Designing a minibinder for Bufo SH3 domain-binding glutamic acid-rich-like protein 3

The surface covered by the binder runs along a helix of the target and onto the neighboring strands and loops, mixing nonpolar side chains with polar and charged ones. The target is SH3 domain-binding glutamic acid-rich-like protein 3, isoform X2, from Bufo, and the sequence used may be one domain of it.

Target sequence: MAGNLTFYMTSVTSSRETKSQQNEIKRILDSHGITYDSVDISIDKCLLDKMREKAGNPSAVPPQLFRGEKCIGF

The binder has 92 residues and meets this surface with three helices, chiefly the second.

Starting binder: QLSLSEERERMYDRALELYRSLQKNSGPGAPPEQRRLLRAAMLFIVAYLAYEMTREEAEEAGSGSKEEAERALRRAERHFQRAFREFLAALQ

Backbone model:
Amino acid sequence: MAGNLTFYMTSVTSSRETKSQQNEIKRILDSHGITYDSVDISIDKCLLDKMREKAGNPSAVPPQLFRGEKCIGF
Amino acid sequence: QLSLSEERERMYDRALELYRSLQKNSGPGAPPEQRRLLRAAMLFIVAYLAYEMTREEAEEAGSGSKEEAERALRRAERHFQRAFREFLAALQ
Repeated sequence: MAGNLTFYMTSVTSSRETKSQQNEIKRILDSHGITYDSVDISIDKCLLDKMREKAGNPSAVPPQLFRGEKCIGF
Repeated sequence: QLSLSEERERMYDRALELYRSLQKNSGPGAPPEQRRLLRAAMLFIVAYLAYEMTREEAEEAGSGSKEEAERALRRAERHFQRAFREFLAALQ
């Protein structure tokens, strides 16, 4: 049994590419009825820090997808 | 010799590696074909994930919901196959 899917994203970004990628990821997951938690790292720096800790990469940026504690994307 | 499932996992791993490499080297001035490949890789990665999760749910479905699970799996597989073909086309 795999863990929950967590989608780290940012609602505050000047990058059109980031916005586009995040929207496409949501569209695909929603179209298949897949349940996931969205985490907006722009609301609290501790969320960004936690995302980077889970990715094992201090330079990681949204979007990021995790299943349980395993980074499975981006 | 690899099974079909193992071959799909290897292609998924290749797509992840390619996406991460392209994302590092992509900026506003990146060539259009590089941006297209980046997007195709992203779409394939997410479609593969969706297919895998749907397959797992179908394997866990009881007899009462098996028909619905199989339909969902076929839809996810078709989307995955289309995303895979587009990813391969972008690699050319």

Every structure and outcome here comes from computational prediction, with nothing measured in a lab. Each mutant is made from the best design so far, called the template, and compared with it. All edits are to the binder.

Mutant 1. Q: Binder R75, on helix 3, only grazes target H32. What does R75M do? A: The modelled interaction gets far weaker, and the template stays. The mutant cannot be placed reliably on the target, so its contacts are unknown. Methionine lacks arginine's charge and hydrogen-bond donors, which may matter at this edge of the site.

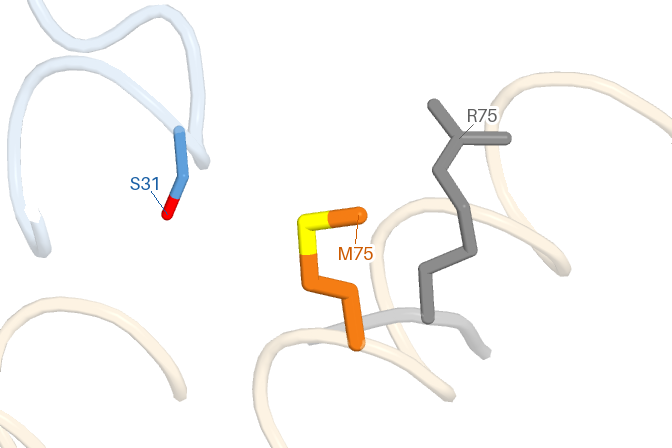
R75M near target S31, with the old side chain in gray, the new one in orange and the target in blue. In every panel, a dashed line is a polar contact in that particular model; the text follows the consensus of the predictions, so the two can differ.

Mutant 2. Q: Binder Y19, on helix 1, hydrogen-bonds to target Q21 and rests against F74. On binder helix 2, L43 brushes target E24 and I28, and A50 lies against target H32. How do Y19H, L43K and A50E fare together? A: The calculation strongly disfavors them, and none is kept. No dependable bound arrangement emerges. Placing charges near nonpolar target residues may be costly, but no single edit can be blamed.

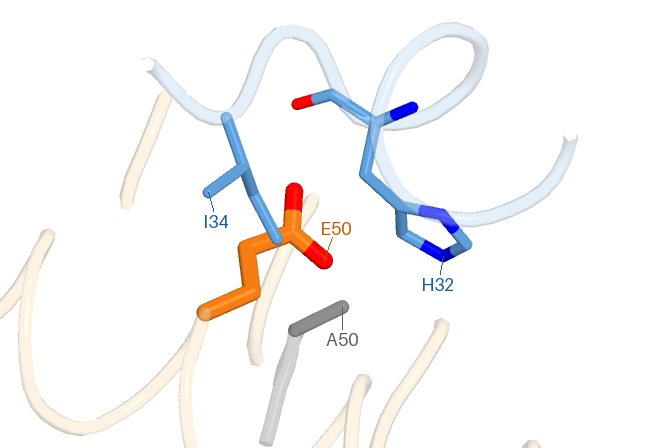
A50E with target H32 and I34.

Mutant 3. Q: Binder E60, on helix 2, makes glancing contact with target M1. What follows from E60F? A: Predicted affinity is much lower, so E60 stays. The phenylalanine finds no lasting partner, although binder R35 gains a salt bridge to target E17. These contacts do not explain the loss.

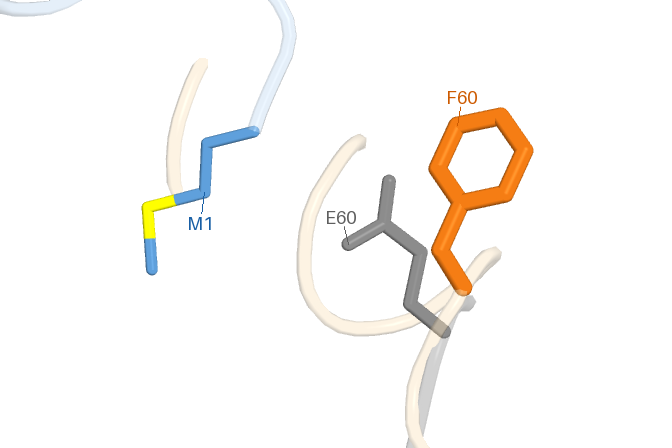
E60F with target M1.

Mutant 4. Q: Along binder helix 2, L43 skims target E24 and I28, V46 sits against target I28, L29 and F74, and M53 meets target L5, I34 and R67. What is the effect of combining L43E, V46S and M53Q? A: The modelled interaction becomes much weaker, and all three are dropped. The binder's placement is too uncertain to assign contacts. Polar replacements probably cover this largely nonpolar patch poorly, and the glutamate may repel target E24, but their effects cannot be separated.

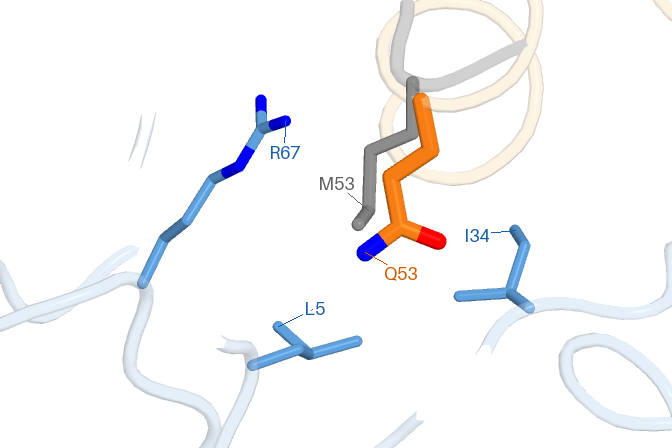
M53Q, with the mutant laid onto the template's pose, beside target L5, I34 and R67.

Mutant 5. Q: Binder T54, on helix 2, has no consistent contact with the target. How does T54R compare? A: Predicted affinity is higher, and this mutant becomes the template. The arginine hydrogen-bonds to the backbone of target H32 and G33. Its length likely lets it reach carbonyls at the end of the target helix that threonine cannot.

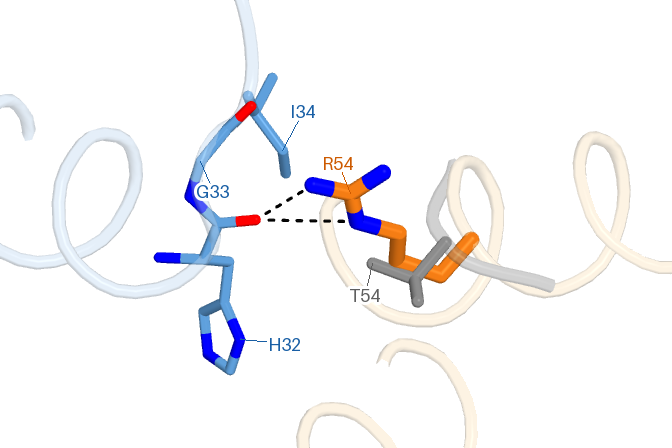
T54R with target H32, G33 and I34.

Mutant 6. Q: Binder L38, on helix 2, lightly touches target E17 and Q21. What happens with L38F? A: It is heavily disfavored by the calculation and is discarded. The ring leans on target Q21. Elsewhere, binder R20 trades contact with target F74 for a hydrogen bond to the G73 backbone, and binder L43 and L49 pick up target E24 and L65, respectively. Binder R75 loses its bond to the target S31 backbone, and binder H79 leaves target I28. The bulky ring may shift the binder at the expense of helix 3.

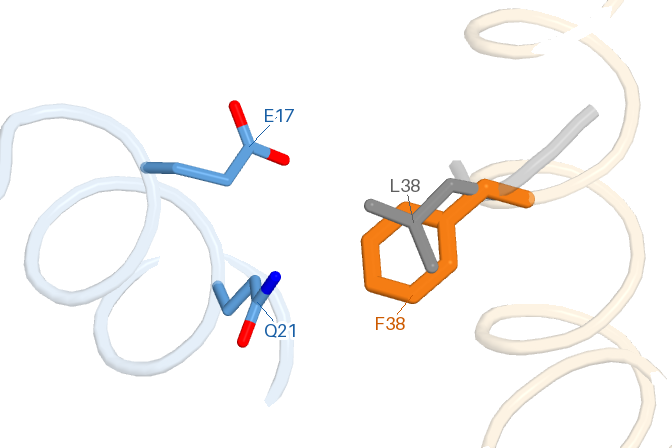
L38F with target E17 and Q21.

Mutant 7. Q: Binder A50, on helix 2, rests on target H32. What does A50I do? A: The modelled interaction gets stronger, and the edit joins the template. Isoleucine contacts target L29 and I34 as well as H32, probably filling nonpolar space that alanine leaves open. That apparently outweighs binder V46 losing target L29 and binder M53 losing target L5. Binder R20 also switches from target F74 to the G73 backbone.

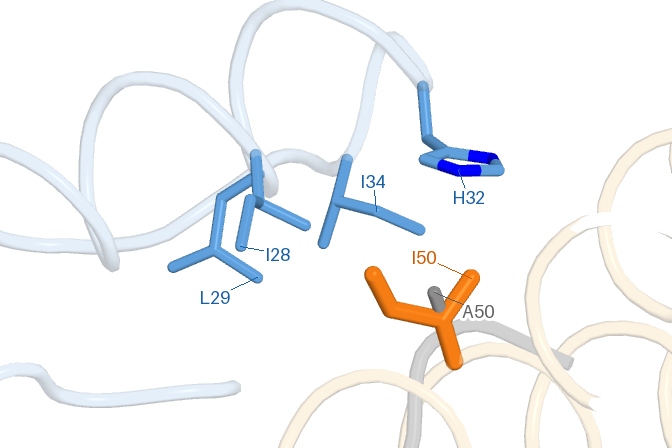
A50I with target I28, L29, H32 and I34.

Mutant 8. Q: Binder G27 lies in a loop and has no regular partner on the target. How does G27H fare? A: Predicted affinity is essentially unchanged, and the template keeps glycine. Histidine does not engage the target either, likely because the position is too far away.

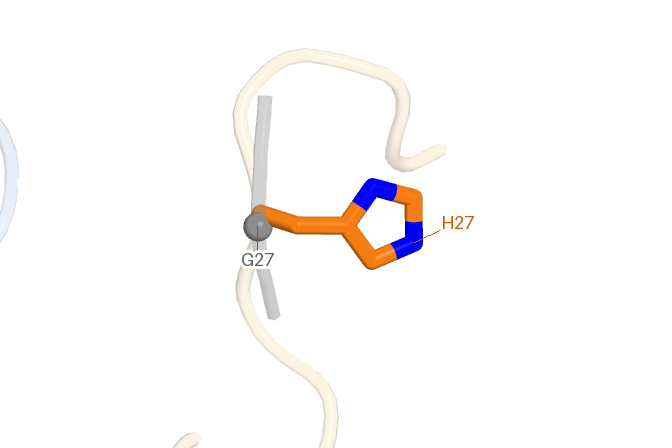
G27H, with no target residue near enough to draw.

Mutant 9. Q: In the current template, binder R75 lies against target H32 and hydrogen-bonds to both H32 and the S31 backbone. What comes of R75K? A: The calculation rates the two about equally, so arginine stays. Lysine keeps the backbone bond and the contact with target H32, though not the hydrogen bond to H32. Taken with R75M on an earlier template, this suggests that a long, positive hydrogen-bond donor suits the position.

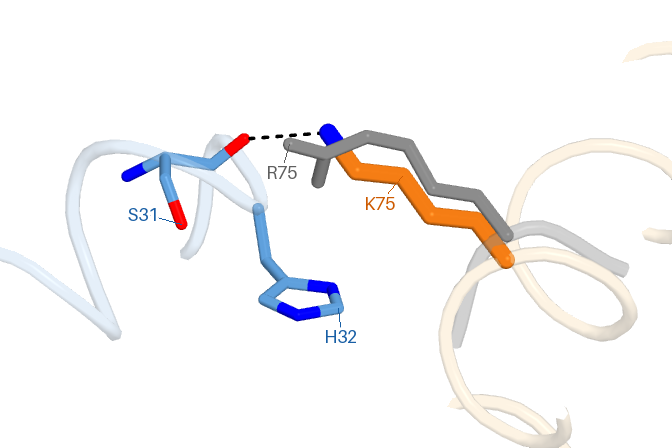
R75K with target S31 and H32.

Mutant 10. Q: Binder Y19 touches target Q21 and F74 and hydrogen-bonds to Q21, binder G27 has no stable contact, and binder L38 just reaches target E17 and Q21. What do Y19F, G27H and L38K do together? A: The calculation favors the combination, and all three enter the template. Binder F19 keeps target F74 but gives up Q21, binder H27 remains unengaged, and binder K38 forms a salt bridge with target E17. Binder R75 loses its hydrogen bond to target H32. The new charge pair is a plausible contributor, and G27H alone was neutral, but this mutant cannot apportion the credit.

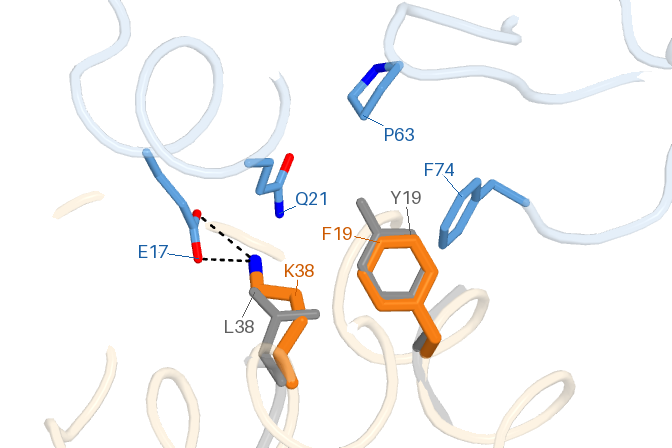
Y19F and L38K with target E17, Q21, P63 and F74.

Mutant 11. Q: Binder K38 now pairs with the charge of target E17. What is the effect of K38Q? A: Predicted affinity is lower, and lysine is retained. Glutamine still reaches target E17, but a hydrogen bond replaces the salt bridge. The positive charge itself therefore seems useful here.

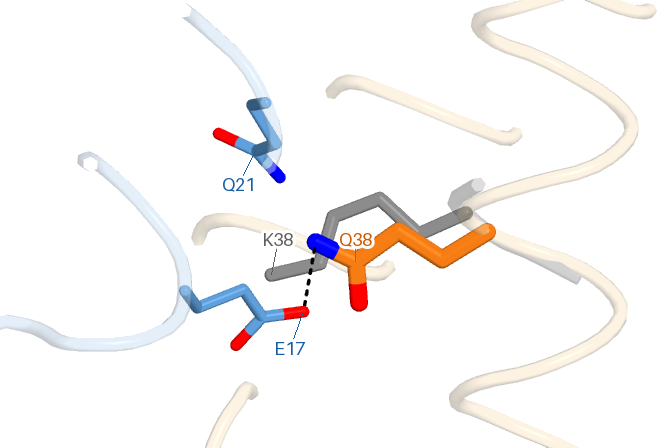
K38Q with target E17 and Q21.

Mutant 12. Q: Binder Q23, on helix 1, hydrogen-bonds to target Q21. How does Q23F compare? A: The modelled interaction weakens, leaving the template as it is. The ring contacts target V61 instead, and binder Y12 loses its hydrogen bond to the target I72 backbone. Binder L49 and M53 gain contact with target L65 and R67, respectively, which apparently does not repay the lost bonds.

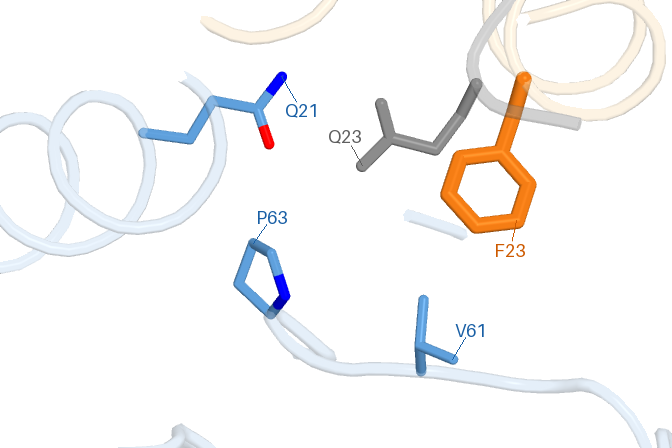
Q23F with target Q21, V61 and P63.

Mutant 13. Q: Binder I45, on helix 2, sits against target F74. What happens with I45Y? A: The edit is disfavored by the calculation and is not carried forward. Tyrosine holds no persistent contact, and binder Y12, L16 and Q23 lose their links to target I72, G73 and Q21, respectively. Binder L49 gains target L65, and binder R75 regains its bond to target H32. The larger side chain may fit poorly and push helix 1 away.

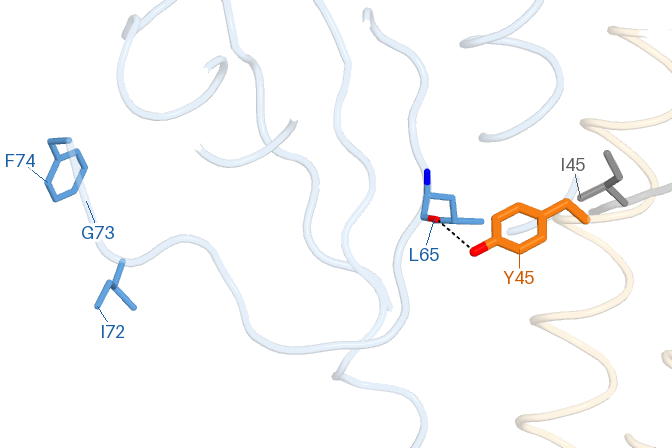
I45Y with target L65, I72, G73 and F74.

Mutant 14. Q: Binder L43, on helix 2, now rests against target E24. What does L43I do? A: Predicted affinity rises, making this the new template. Isoleucine keeps target E24 and adds I28, while binder R39 loses its close packing against target E24. Branching nearer the backbone probably puts nonpolar atoms where target I28 can meet them.

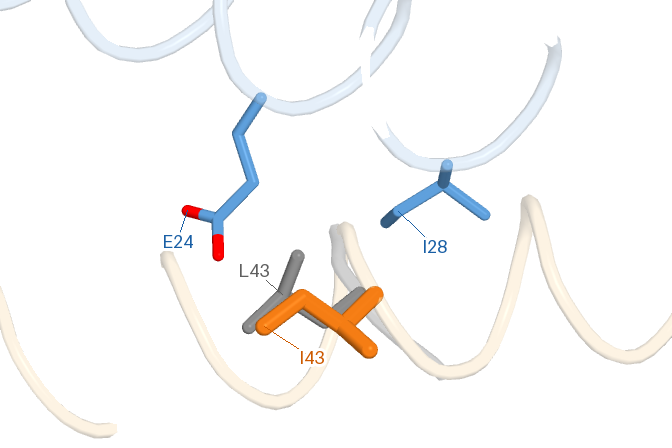
L43I with target E24 and I28.

Mutant 15. Q: Binder H79, on helix 3, contacts target I28 and H32 and hydrogen-bonds to the latter. How does H79F fare? A: The modelled interaction holds about level, and histidine stays. Phenylalanine touches both residues without the hydrogen bond, while binder I50 loses contact with target I28. Having a ring here may matter more than that bond.

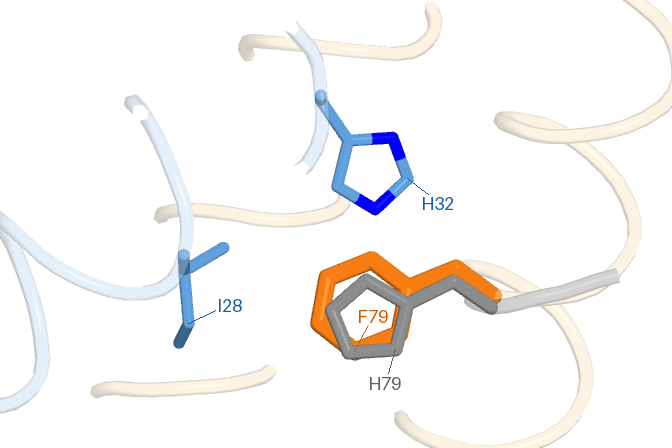
H79F with target I28 and H32.

Mutant 16. Q: Binder F44, on helix 2, makes no sustained contact with the target. What follows from F44L? A: The calculation favors it, and it is adopted. Leucine does not engage the target either, but binder I45, V46 and M53 gain contact with target I72, L29 and I34, respectively. The effect looks indirect, perhaps because a smaller side chain lets helix 2 settle differently.

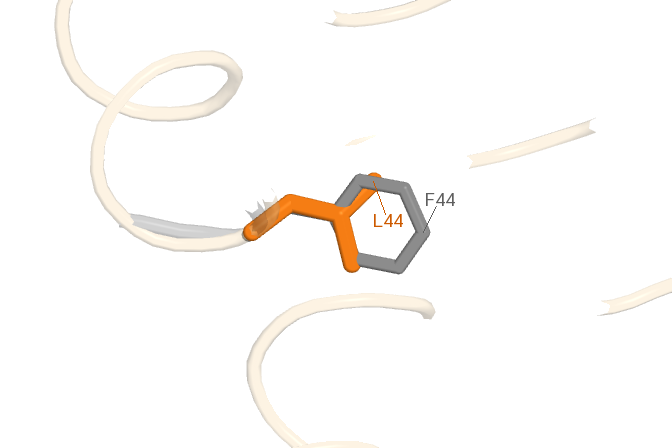
F44L, with no target residue close enough to show.

Mutant 16 is the best design overall, carrying Y19F, G27H, L38K, L43I, F44L, A50I and T54R. Its modelled interaction is far stronger than the starting binder's, and its interface is predicted with confidence.

Final binder: QLSLSEERERMYDRALELFRSLQKNSHPGAPPEQRRLKRAAMILIVAYLIYEMRREEAEEAGSGSKEEAERALRRAERHFQRAFREFLAALQ

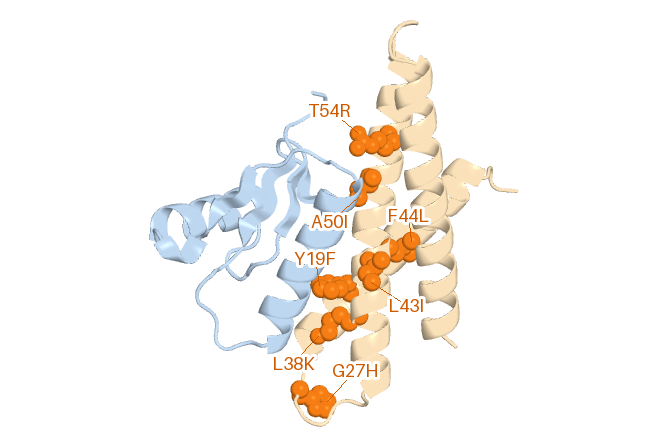
The whole final complex, with the target in pale blue, the binder in pale orange and side chains that differ from the start as orange spheres.

Against this target, the predictions favor a nonpolar face on binder helix 2. Binder M42, I43, I45, V46, L49, I50 and M53 together cover target L5, I25, I28, L29, I34, L65, I72 and F74. Isoleucine is preferred over the starting residues at binder positions 43 and 50, and leucine over phenylalanine at 44, outside the contact face. On helix 1, binder F19 adds a ring against target F74.

Around that core, the predictions favor complementary charges and hydrogen bonds. Binder K38, R39 and E56 pair with target E17, E24 and R67, respectively, though only position 38 is tested by an edit. Binder Y12, R20, R54 and R75 bond to the target backbone, and binder Q23 bonds to target Q21. Arginine and lysine serve about equally at binder position 75, as do histidine and phenylalanine at 79.

The predictions disfavor the aromatic replacements tried at binder positions 23, 38, 45 and 60, and the neutral replacements for the positive charges at 38 and 75. They also argue against putting polar or charged residues on the nonpolar face, although that evidence comes only from combined edits.